# Side chain changes in a nanobody against toxin Doc

The target is toxin Doc: MKRLSVEHIKQIHSFVIAETGGLEGIRDEGALESAVNTPFQTFDSTSLYKTIEAKAARLAYSIVKNHAFIDGNKRTGIMAMLLFLELNGAGRDCTDEELIHIGLGLADGSMDDQDLLNWILEESF

The starting nanobody, numbered sequentially along its chain: QLQLVESGGGLVQAGGSMRLSCAASRNIDNFITGWHRQAPGKQRELVAKISRFTTSYADSVKGRFTISRDNTKNTVYLQMNSLKVEDTAVYYCAALDVDPKSVYWGQGTQVTVSS

Predicted structure:
């Protein structure tokens, strides 16, 4: 399984800020590292997030909820998720309207990583 | 393991209505659930699906069929109105557990629409 490193997420964030505006900078380096590693956590030698899709959803959720960057957390989290999916052969499309809807839902708490996972998998069901 | 049992199928005249039920053996809150159908000599096709996030329908049934879910009863419903002979098929309940990714199927219930 191919993974995105902390450095890859920083590059995605820089691209997002450059293309769509906002403030550069990391608010909390430890929070960023935690968000990048959480999808690969295990409990009792069993992965907490078992599938590529589950890991991708958790990655986006954790970047947003940990508030890793000063700005652009929603756009960065969703872009990182979509790139992780594509990298591992499980890519799906996301319209601008879906991007906005998902970002708002993640930020205001109306949407959790399970809801995001449902969204990822609905296209193929 | 998840078991799905369909009920409510049978014979109905064109223009009529019918409601299918799918009872799940346990909580389905985090599943994507839905109905597929297979007419004689045709491939199984999606009819409708419902999740915590969205509800969607095949074009051929939009405006006539309504999917719903009662999570307290672990039951998925398909309300079918304005039925056509072309709706004749075996209707299968399906559920997708999203992590780990697993698909479960019911045994199916026959719906026959007579002219």

All structures here are predicted, and every outcome is computed from them rather than measured.

1. Were the binder to carry S to R at position 51, how would it fare against its parent, the best design so far? Likely worse. In the starting design, this CDR2 serine hydrogen bonds to target E122, while the variant cannot be placed on the target with confidence. Arginine could in principle pair with a glutamate, so the trouble may be its size.

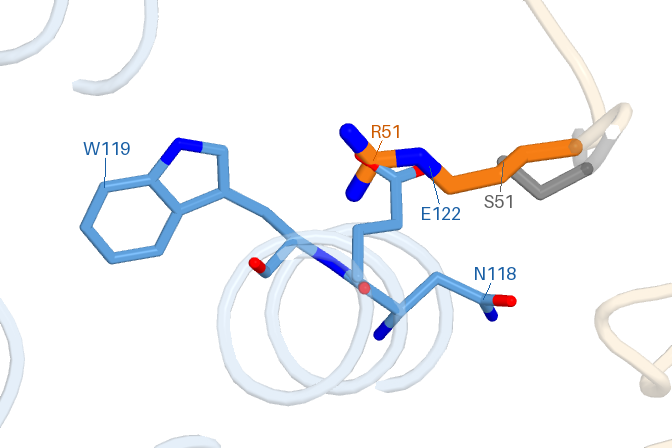
S to R at binder position 51, laid onto the parent's pose, with the old side chain in gray, the new one in orange and target N118, W119 and E122 in blue. These views use one predicted model apiece and draw its polar contacts as dashes; a bond that most other predictions lack is treated as absent in the text.

2. Would K to R at position 101 be expected to raise or lower binding? Lower it, most likely. In CDR3, the parent's K101 forms a salt bridge with target E53 and rests against target L121. Arginine keeps the charge, yet no reliable complex emerges, which suggests that its broader tip suits this spot less well.

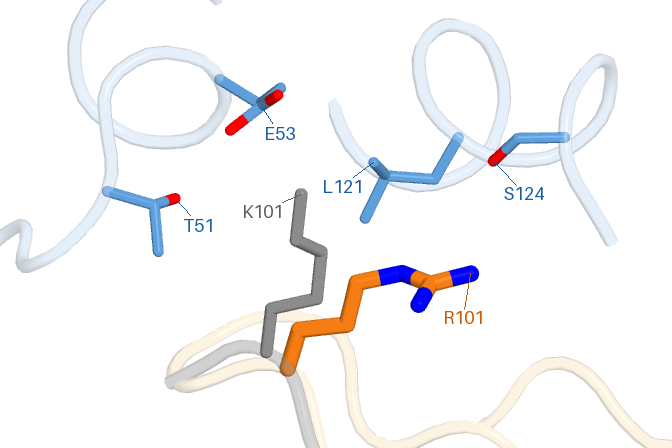
K to R at binder position 101, with target T51, E53, L121 and S124.

3. Can the variant with L to V at position 96 out-bind the parent? No, it is predicted to fall short. L96 in CDR3 lies against the hydrophobic target residues L121 and F125. The variant's placement is uncertain, but valine is a carbon shorter and may not reach that surface.

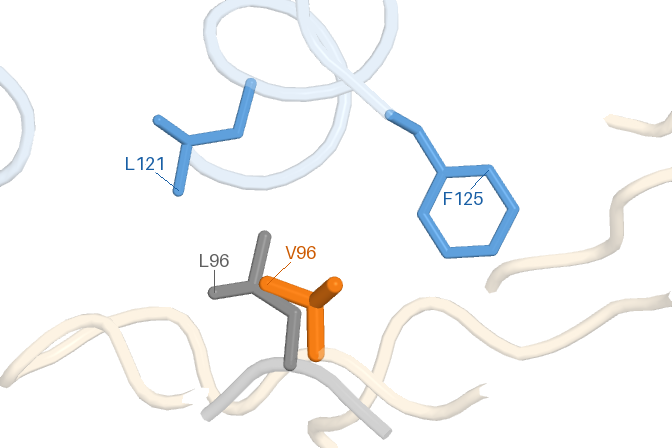
L to V at binder position 96, beside target L121 and F125.

4. Suppose you could order the variant with I to Y at position 32: would it bind better or worse than the parent? Worse; predicted binding drops. I32 in CDR1 nestles among target N118, L121, E122 and F125. With tyrosine the model finds no dependable arrangement, perhaps because the ring is too large for such close surroundings.

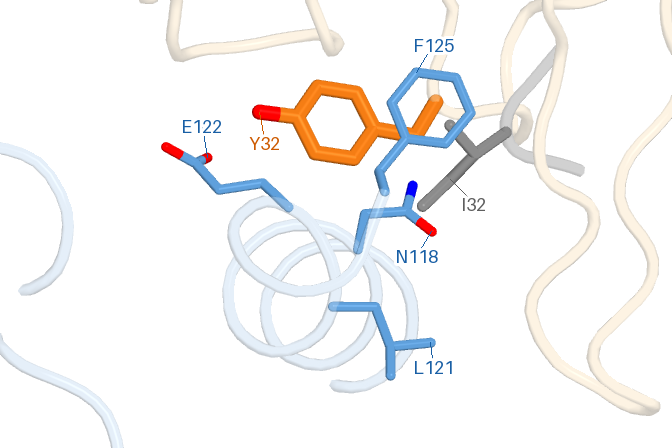
I to Y at binder position 32, with target N118, L121, E122 and F125.

5. How would the binder fare with D to N at position 99? Likely worse than the parent. D99 in CDR3 hydrogen bonds to the backbone of target K50 and T51, and touches target K50 and A54. The variant's contacts cannot be trusted, but a charged carboxylate generally accepts backbone hydrogen bonds more strongly than a neutral amide, which may explain the loss.

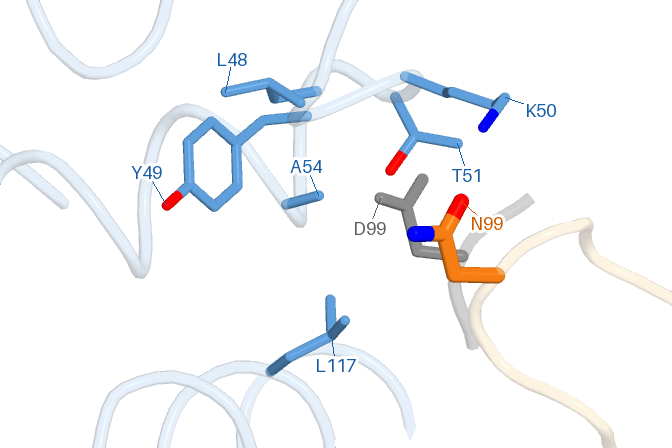
D to N at binder position 99, with target residues including K50, T51 and A54.

6. Relative to the parent, should I to R at position 32 raise or lower binding? Lower it, most likely. Isoleucine's contacts, including target L121 and F125, give way to an uncertain binding mode. Tyrosine and arginine both lose here, so the site seems to prefer a compact hydrophobic group, even with the acidic target E122 nearby.

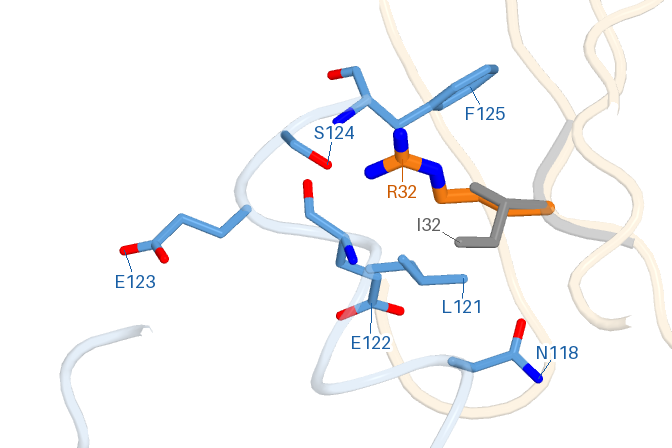
I to R at binder position 32, laid onto the parent's pose, with target N118 and L121 through F125.

7. Can a change of K to M at position 101 beat the parent? No, it falls short in the prediction. Methionine could offer a greasy chain to target L121, but it cannot replace lysine's salt bridge to target E53, and no convincing complex is found. Taken with the arginine variant, this suggests that both charge and shape matter.

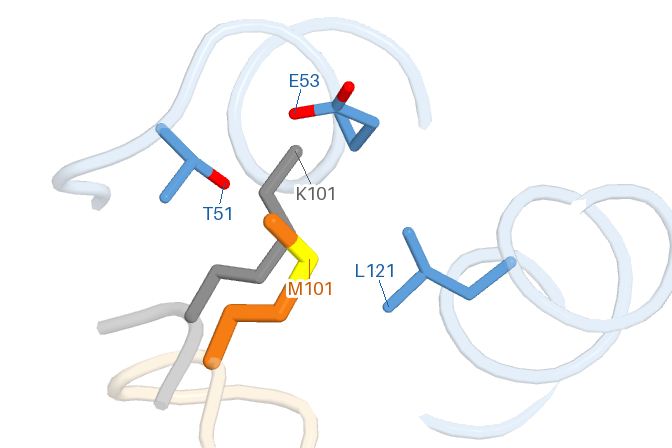
K to M at binder position 101, near target T51, E53 and L121.

8. Does the variant with V to Y at position 98 bind better or worse than the parent? Worse; modelled binding drops. V98 in CDR3 sits against target L117 and L121. The variant has no well-defined position on the target, and a plausible reading is that tyrosine crowds the helix where a small branched side chain fits.

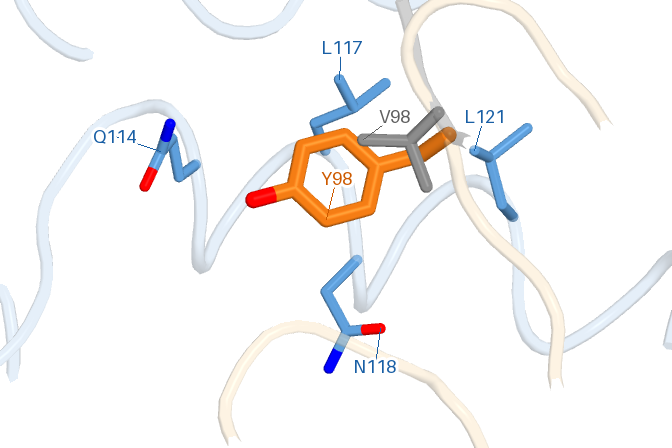
V to Y at binder position 98, with target Q114, L117, N118 and L121.

9. Were the binder to carry N to D at position 30, how would it compare with the parent? Likely worse. N30 in CDR1 leans on target Q114, whereas the aspartate's contacts are unresolved. The shape hardly changes, so the new negative charge may be the cost, given that target D112 and D115 flank Q114.

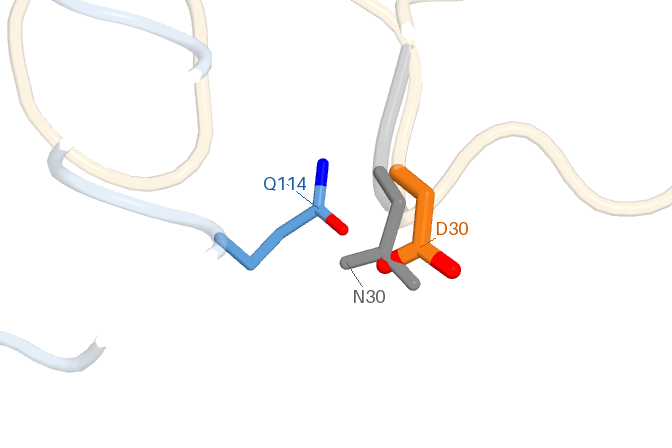
N to D at binder position 30, beside target Q114.

10. Would R to Y at position 52 be expected to raise or lower binding? Lower it, most likely. R52 in CDR2 forms salt bridges with target D112 and D115. The variant does not settle reliably on the target, probably because tyrosine cannot engage this acidic pair as arginine does. The starting design remains the parent.

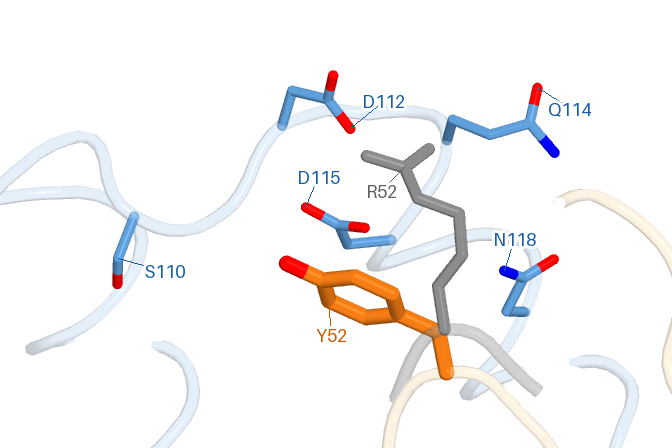
R to Y at binder position 52, with target S110, D112, Q114, D115 and N118.

11. Can the variant with F to I at position 53 out-bind the parent? Yes, and by a large predicted margin. F53 in CDR2 touches target H101, M111 and W119, while isoleucine lies along target D115, N118, W119 and E122. Elsewhere, binder framework residues H36 and L46 now meet target F125, and binder R52 reaches target N118, although binder K49 loses its hydrogen bond to the F125 backbone. The smaller side chain may let the whole nanobody seat itself better against the helix. This variant becomes the parent.

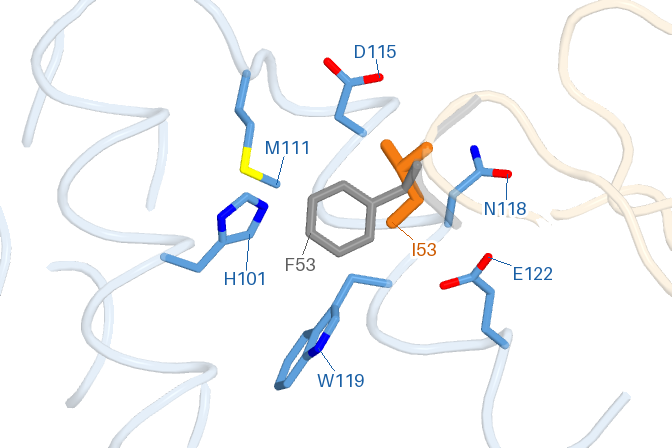
F to I at binder position 53, with target H101, M111, D115, N118, W119 and E122.

12. If you ordered the variant with L to I at position 96, would it bind better or worse than the new parent? Far worse; predicted binding drops sharply. Both side chains touch target F125, so the local contacts do not explain the gap. Binder D99 does lose a hydrogen bond to target T51, hinting that branching closer to the backbone disturbs CDR3.

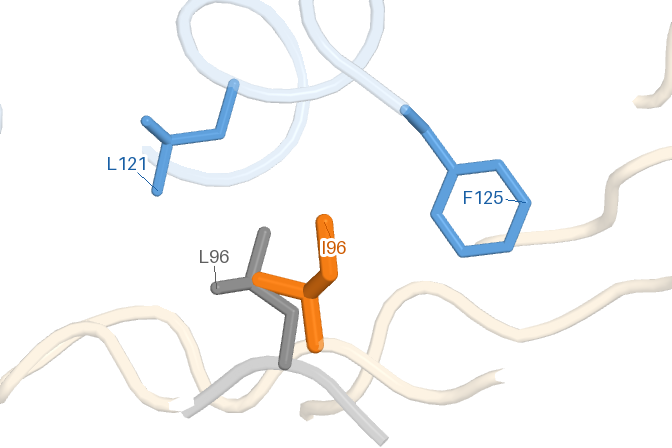
L to I at binder position 96, beside target L121 and F125.

13. How would a binder carrying R to K at position 52 fare? Likely far worse than the parent. Arginine bridges target D112 and D115 while touching target Q114 and N118, and lysine leaves the complex in doubt. Positive charge alone appears insufficient, perhaps because it takes arginine's broad, flat tip to serve both aspartates.

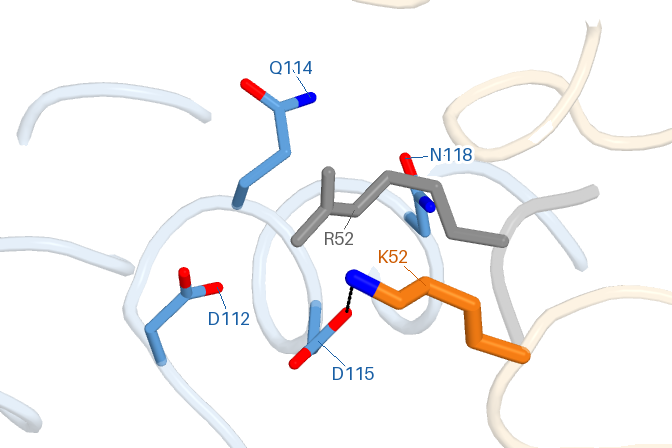
R to K at binder position 52, with target D112, Q114, D115 and N118.

14. Is L to Y at position 96 expected to raise or lower binding relative to the parent? Lower it, most likely by a lot. Leucine rests against target F125, while the tyrosine variant cannot be placed reliably. With valine, isoleucine and tyrosine all losing, the position seems to depend on leucine's particular length and shape.

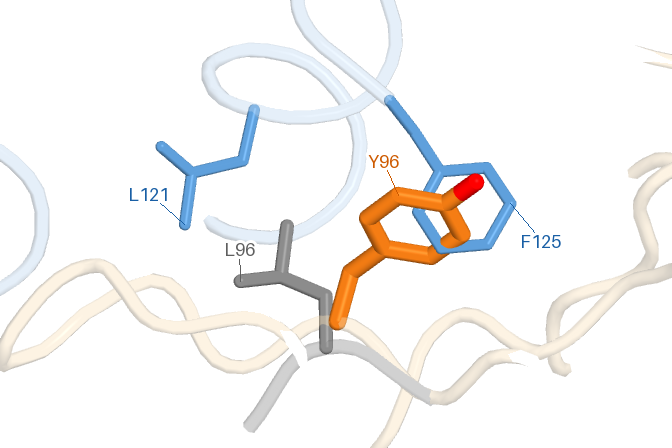
L to Y at binder position 96, laid onto the parent's pose, with target L121 and F125.

15. Can the variant with V to T at position 98 out-bind the parent? Yes, it is predicted to bind far better. Threonine keeps valine's contacts with target L117 and L121 and adds a hydrogen bond to target Q114, as does the backbone of binder N30. In CDR2, S51 trades its hydrogen bond to target E122 for contact with target N118, R52 leaves N118, and I53 exchanges target W119 for M111. The gain plausibly comes from adding a hydroxyl while keeping valine's shape, though these other shifts may contribute. The change is carried forward.

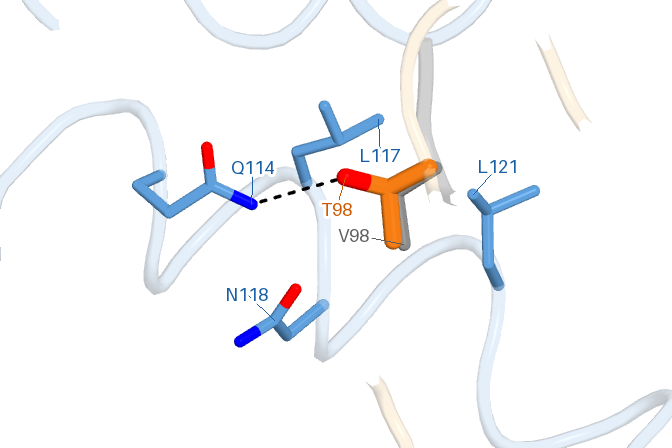
V to T at binder position 98, with target Q114, L117, N118 and L121.

16. Would the variant with S to T at position 51 bind better or worse than this parent? Better; predicted binding improves. Serine and threonine both touch target N118, so the contacts show no clear cause. An extra methyl group may fill a little space or steady CDR2 without the bulk of arginine. This change is also kept.

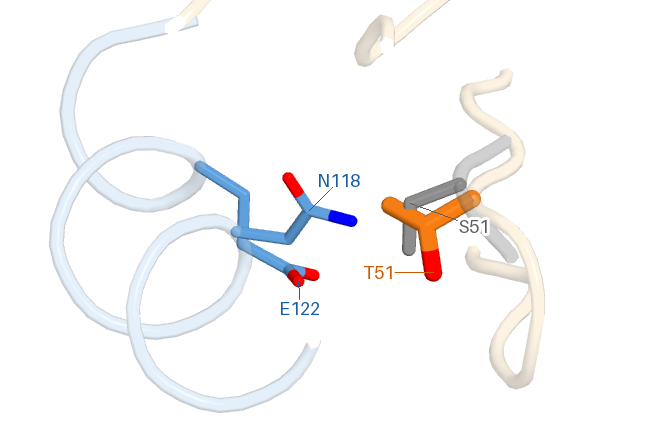
S to T at binder position 51, near target N118 and E122.

The best design overall combines S to T at position 51, F to I at position 53 and V to T at position 98. Its interface is modelled with confidence, and it is predicted to bind far better than the start.

Its sequence: QLQLVESGGGLVQAGGSMRLSCAASRNIDNFITGWHRQAPGKQRELVAKITRITTSYADSVKGRFTISRDNTKNTVYLQMNSLKVEDTAVYYCAALDTDPKSVYWGQGTQVTVSS

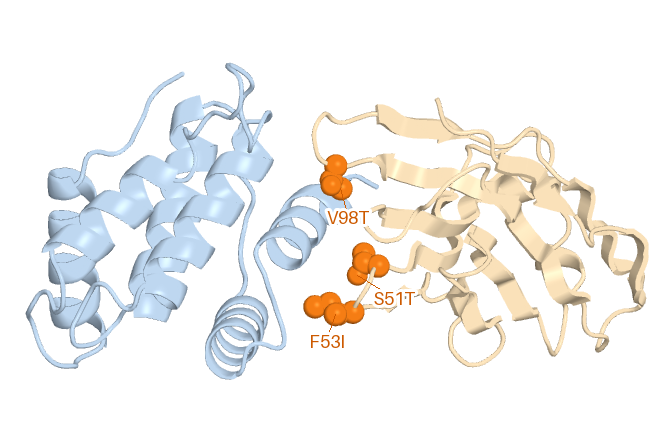
The whole final complex, with the target in pale blue, the binder in pale orange and the side chains that differ from the start as orange spheres.

Against Doc, the predictions favor a binder that covers the hydrophobic patch at target L121 and F125 with closely fitting aliphatic side chains. Binder I32 and L96 touch both residues, while binder H36, L46, K49 and A94 gather around F125. Specific charged groups are favored on either side: binder R52 for target D112 and D115, binder K101 for target E53, and binder D99 for the backbone of target K50 and T51.

Along the target helix, the predictions favor modest size. That means isoleucine at binder position 53 against target M111 and D115, threonine at 51 against target N118, and threonine at 98 with a neutral asparagine at 30 beside target Q114. They argue against aromatic rings at binder positions 32, 52, 53, 96 and 98, arginine at 32 or 51, a negative charge at 30, and removing the charge at 52, 99 or 101. Even close substitutes, such as lysine at 52, isoleucine at 96 and arginine at 101, are predicted to weaken binding.